# Side-chain swaps in a minibinder against a Lachnospiraceae glyoxalase-like protein

An arginine on a target loop stood out at this site, making backbone hydrogen bonds with three consecutive residues of the starting binder. The target was a glyoxalase-like domain-containing protein from Lachnospiraceae, and the binder was a 64-residue minibinder that met it with two helices and their connecting loop. Every structure and binding effect here was computed, and none was measured.

Target sequence: MYEYEEECLEVFLKKQAQILGRVEFTTKEEADAFLSDCMACVCENLEEVREYLEEAGMDAYGMSDTELLSQSELFALSGGRFLVVEG

Starting binder: SRAAVEMYKAILHELRAELHALYFSEPTEGVIARRHEVLGMMQVGKVGLRIARRELAAEEAAQQ

The two are predicted to dock like this:
């Protein structure tokens, strides 16, 4: 049983080059372990993402929605949710 | 304690920059180990920032 939803694993496996610059992981088991090591978080909406990044020391409240959506740490999920891979 | 808040933000900014560079580096054993070290330091820095922000808020309230 994975720690993260299958959608999180599938999205990360498809888009990992966004943060890694390459395809480093090919299995759901690998993706689950990586996200767990990063303490990746699923946020329900963009405002939760903003709060999460602000707490991590970024000036997220000073970012436009466009700037926030361009962050390499963000991966869009269904339902307007986001997977935030903290660095 | 505004200085402390700014200090932790600067530390986190530099750690995040190092982590991003490590992610774009070939995943050798040394690079992977450093990724984990930096992630751990970032967690400590986030706790420090939370505490510093609480102290700053208390200082500002005491000025009333």
């Amino acid at each position: 049983m994975y720690e993260y939803e299958e959608e999180c694993l599938e999205v990360f496996l498809k888009k990992q080059a966004q943060i890694l610059g390459r395809v480093e992981f090919t299995t759901k088991e690998e993706a689950d372990a990586f996200l767990s090591d990063c303490m990746a978080c699923v946020c329900e909406n963009l405002e939760e993402v903003r709060e999460y990044l602000e707490e991590a020391g970024m000036d997220a409240y000073g970012m436009s929605d466009t700037e926030l959506l361009s962050q390499s740490e963000l991966f869009a999920l269904s339902g307007g949710r986001f997977l935030v891979v903290e660095g | 304690s505004r200085a402390a808040v700014e200090m932790y933000k600067a530390i986190l900014h530099e750690l995040r920059a190092e982590l991003h560079a490590l992610y774009f580096s070939e995943p050798t054993e040394g690079v992977i180990a450093r990724r984990h070290e930096v992630l751990g330091m970032m967690q400590v820095g986030k706790v420090g920032l939370r505490i510093a922000r609480r102290e700053l808020a208390a200082e500002e309230a005491a000025q009333q």

Each step made one swap in the parent sequence, meaning the best design up to that point.

## Step 1: L39->Y

Binder L39, on helix 2, rested against target C38. Tyrosine made a far poorer predicted binder, with no reliable placement on the target. The ring may have been too bulky for the space that leucine filled.

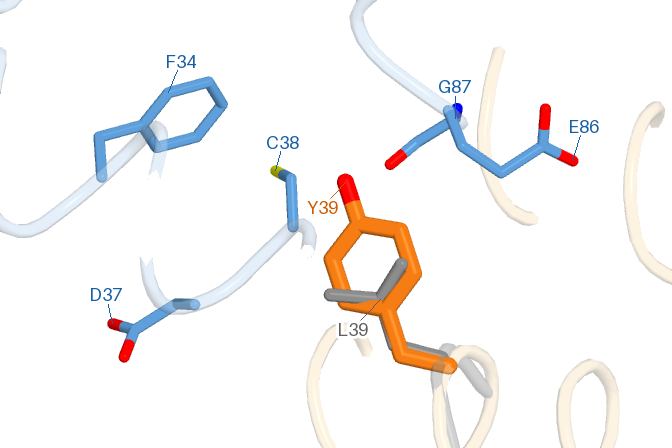
L39->Y overlaid on the earlier pose, with the old side chain in gray, the new in orange, and target F34, D37, C38, E86 and G87 in blue. These views use one predicted model apiece and draw its polar contacts as dashes; some don't hold up in repeat predictions, and the text doesn't count them.

## Step 2: K46->V

On the same helix, K46 touched target A56 and formed a salt bridge with target E86. Predicted affinity fell sharply with valine, and the binding mode became uncertain. Valine probably lacked the reach, the charge or both.

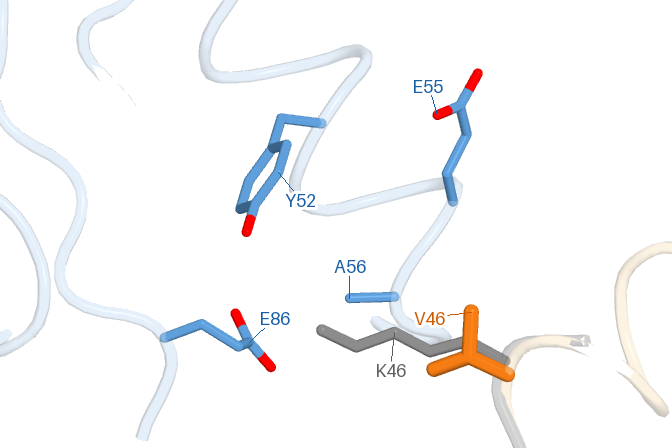
K46->V overlaid on the earlier pose, near target Y52, E55, A56 and E86.

## Step 3: Q43->I

Binder Q43, also on helix 2, lay against target M39. Isoleucine left predicted affinity about level and was not kept. It made the same contact, so extra hydrophobicity apparently added little.

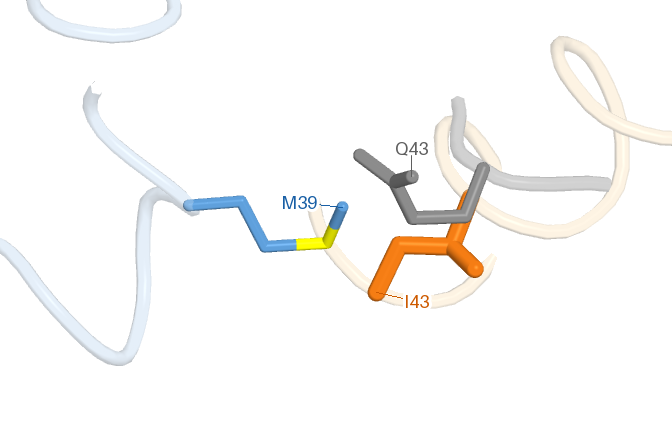
Q43->I beside target M39.

## Step 4: F24->Q

At the end of helix 1, binder F24 covered target I19, L20 and G21 and made a backbone hydrogen bond to the target's loop arginine, R22. Glutamine was expected to enhance affinity and joined the parent sequence. Q24 retained the R22 bond and added a hydrogen bond to the backbone of target I19, which plausibly outweighed the lost packing.

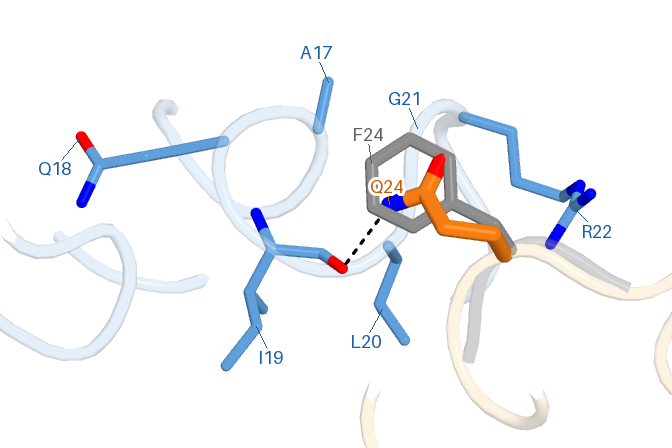
F24->Q along the target stretch from A17 to R22.

## Step 5: R16->V

In this parent sequence, R16 on helix 1 hydrogen-bonded to the backbone of target A56, touched target M58 and E86, and formed a salt bridge with the latter. Valine was predicted to diminish binding greatly. No convincing complex emerged, probably because a short, nonpolar side chain could not replace those interactions.

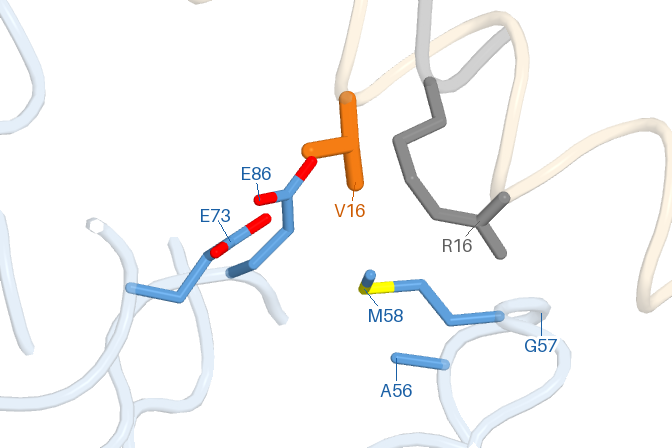
R16->V with target A56, G57, M58, E73 and E86.

## Step 6: P27->A

P27, in the binder's loop, leaned on target R22 and E24. The alanine variant was a poorer predicted binder. It retained only the E24 contact, suggesting that proline's packing against R22, or its stiffening of the loop, had been useful.

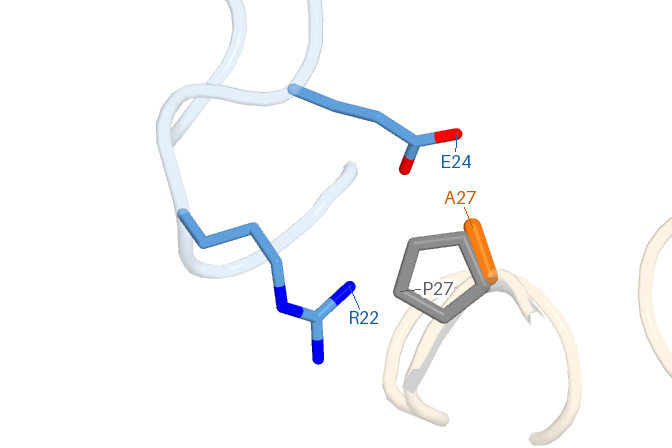
P27->A beside target R22 and E24.

## Step 7: Y23->W

Binder Y23, on helix 1, sat on a hydrophobic patch of target I19, L20 and F34, with a backbone hydrogen bond to target R22. Predicted affinity rose with tryptophan, and the swap was carried forward.

W23 kept all these contacts and extended to target C38, V85 and E86, while binder H20 gained packing against target E73. The larger indole ring likely covered the patch more completely.

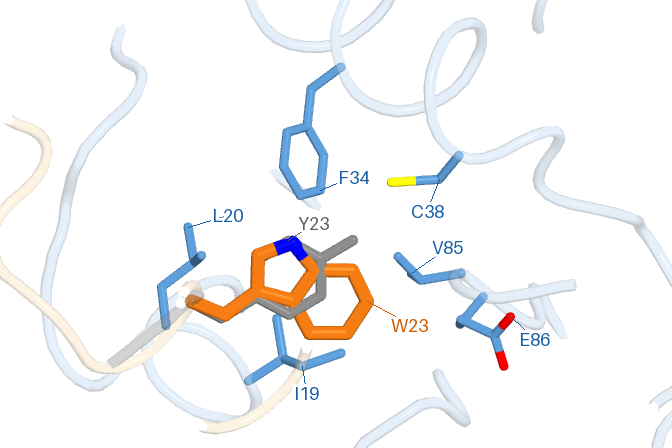
Y23->W among target I19, L20, F34, C38, V85 and E86.

## Step 8: L19->D

One turn earlier on helix 1, L19 pressed against target E86. Aspartate was expected to reduce affinity severely. D19 only grazed E86, and binder H20 lost its packing with target E73. Trading a hydrophobic contact for a carboxylate near another carboxylate was a likely cause.

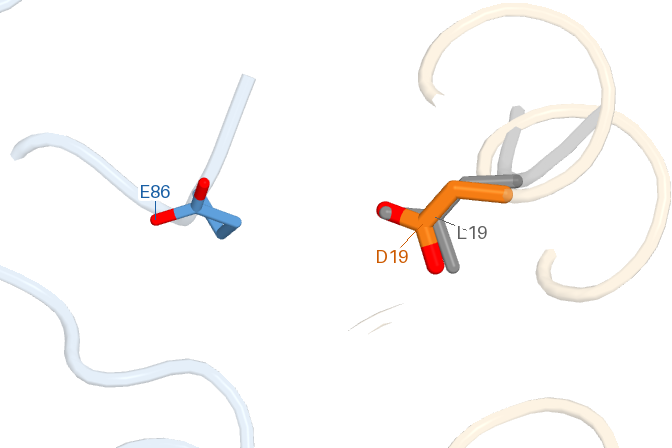
L19->D beside target E86.

## Step 9: Q43->E

Binder Q43, still touching target M39, was next swapped for glutamate. Predicted binding hardly moved, so glutamine stayed. E43 held the M39 contact despite lying near the like charge of target E86. Together with the isoleucine result, this suggested a tolerant position.

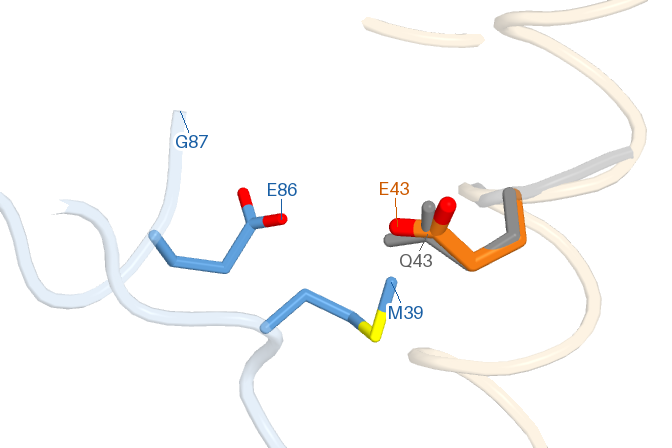
Q43->E with target M39, E86 and G87.

## Step 10: L12->Y

Binder L12, on helix 1, just brushed target A56 and G57. Tyrosine gave a better predicted binder, which became the parent sequence. Y12 lay against target A56, G57 and M58, and binder R16 gained a hydrogen bond to target Q71. Alanine and glycine leave the backbone accessible, which may have suited a flat ring.

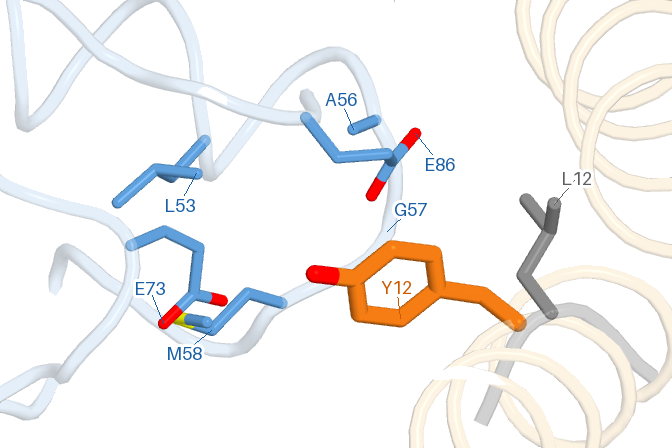
L12->Y with target L53, A56, G57, M58, E73 and E86.

## Step 11: Q24->K

Binder Q24 hydrogen-bonded to the backbone of target I19 and, through its own backbone, to target R22. Lysine made no appreciable difference to predicted affinity and was not adopted. K24 kept the R22 bond and exchanged the other for packing against target I19 and L20. The I19 hydrogen bond therefore seemed dispensable, and a flexible, polar-tipped side chain may simply have suited this spot better than phenylalanine.

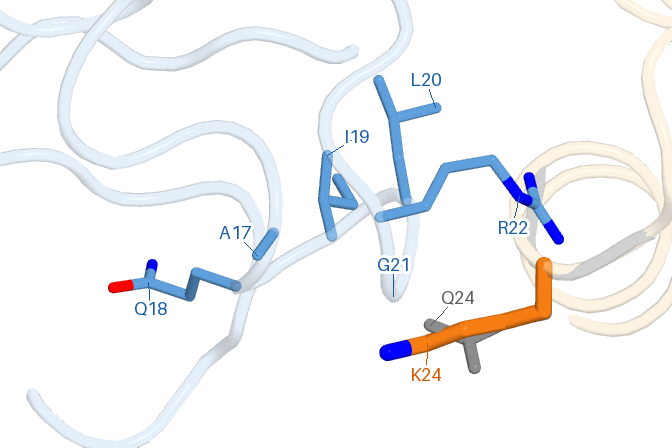
Q24->K along target residues A17 to R22.

## Step 12: M42->S

From helix 2, binder M42 contacted target E86. With serine, predicted affinity fell steeply. The binder could not be docked with confidence, perhaps because serine was too small and polar to replace methionine's packing.

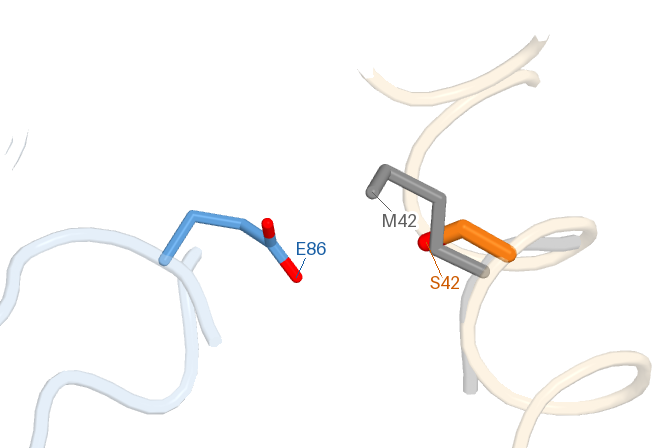
M42->S overlaid on the earlier pose, beside target E86.

## Step 13: Y12->N

Binder Y12 spanned target A56, G57 and M58. Asparagine produced a much poorer predicted binder. N12 made only glancing contact with A56, and the bond from binder R16 to target Q71 disappeared. Like leucine, asparagine apparently lacked the broad surface that tyrosine offered.

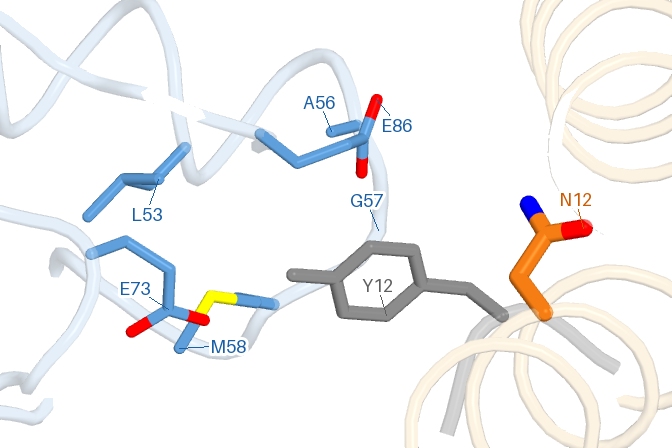
Y12->N with target L53, A56, G57, M58, E73 and E86.

## Step 14: H20->I

Binder H20, on helix 1, rested against target E73 and had hydrogen-bonded to it in the starting design. Isoleucine was predicted to diminish binding drastically. No dependable pose remained, possibly because a branched hydrocarbon was a poor neighbor for that carboxylate.

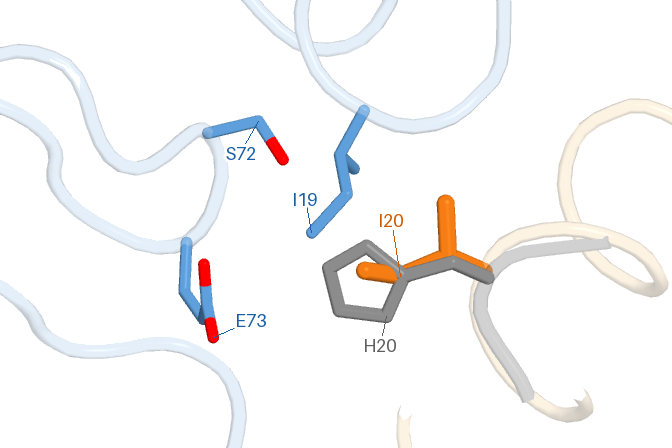
H20->I overlaid on the earlier pose, near target I19, S72 and E73.

## Step 15: L49->T

L49, on the binder's helix 2, skimmed target E54, E55, A56 and G57. Threonine was expected to reduce affinity by a wide margin. T49 still brushed E55 and A56, while target E54 gained a salt bridge with binder K9 and packing with binder R53. These contacts did not explain the loss, though threonine's lower helix propensity may have contributed.

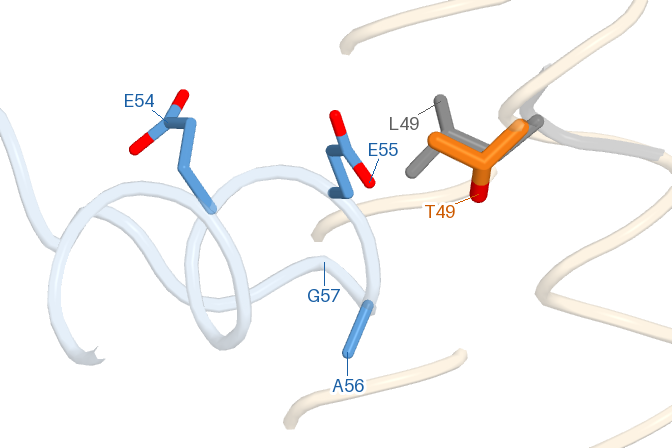
L49->T beside target E54, E55, A56 and G57.

## Step 16: R16->L

By now, binder R16 touched target M58, hydrogen-bonded to target Q71 and formed a salt bridge with target E73. The leucine variant was a far poorer predicted binder. It adopted a different pose, with L16 against target C41. As with valine, losing the long, charged side chain seemed to remove an anchor.

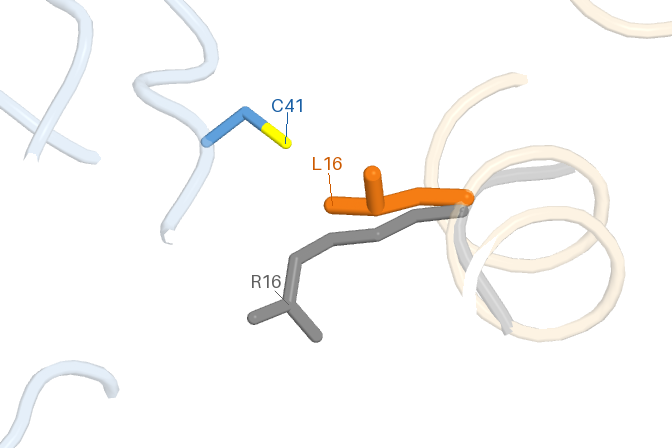
R16->L near target C41, with the old binder overlaid on the new pose.

## Step 17: S25->Q

S25, in the binder's loop, made a backbone hydrogen bond to target R22. Predicted affinity was essentially unchanged with glutamine, and the parent sequence stood. The bond persisted, presumably because it needed no particular side chain, and binder R53 gained a hydrogen bond to the backbone of target E55 without evident benefit.

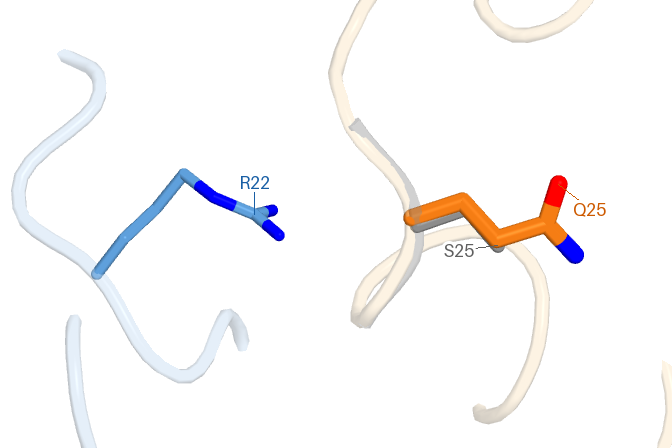
S25->Q beside target R22.

## The final design: L12->Y, Y23->W and F24->Q

The best design carried these three swaps. It was a far better predicted binder than the starting sequence, with a confidently modelled interface.

Final binder: SRAAVEMYKAIYHELRAELHALWQSEPTEGVIARRHEVLGMMQVGKVGLRIARRELAAEEAAQQ

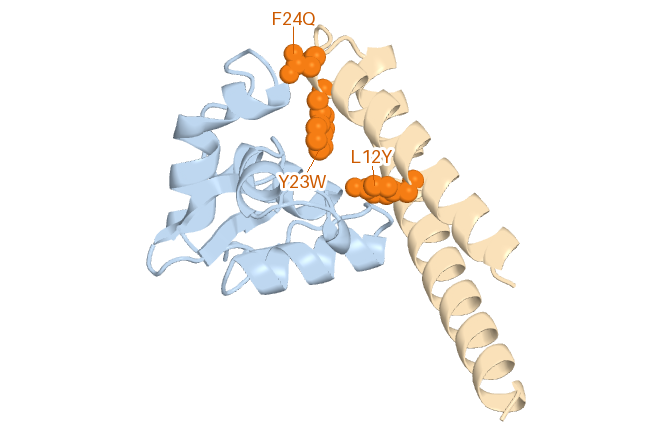
The final complex, with the target in pale blue, the binder in pale orange, and the side chains from L12->Y, Y23->W and F24->Q as orange spheres.

## What the predictions favored

On binder helix 1, the predictions favored two large aromatics: W23 on the hydrophobic patch around target I19, L20 and F34, and Y12 across target A56 to M58. Between them, they favored the long, cationic R16 reaching target Q71 and E73, the polar H20 beside target E73, and the hydrophobic L19 against target E86. Glutamine and lysine served about equally at binder position 24.

The binder's backbone at positions 23 to 25 held target R22, with proline preferred over alanine at position 27. On helix 2, the preferences were the aliphatic L39 against target C38, the long M42 against target E86, the charged K46 near target A56 and G87, and leucine at position 49 despite its light contacts. Binder R35, H36 and R53 made polar contacts with target E24, D37 and E54, respectively, but were never varied. Binder positions 25 and 43 tolerated the swaps tried.

The predictions argued against shortening the binder's side chains at positions 12, 16, 42 and 46, and against an acid at 19, isoleucine at 20, a bulky ring at 39 or threonine at 49.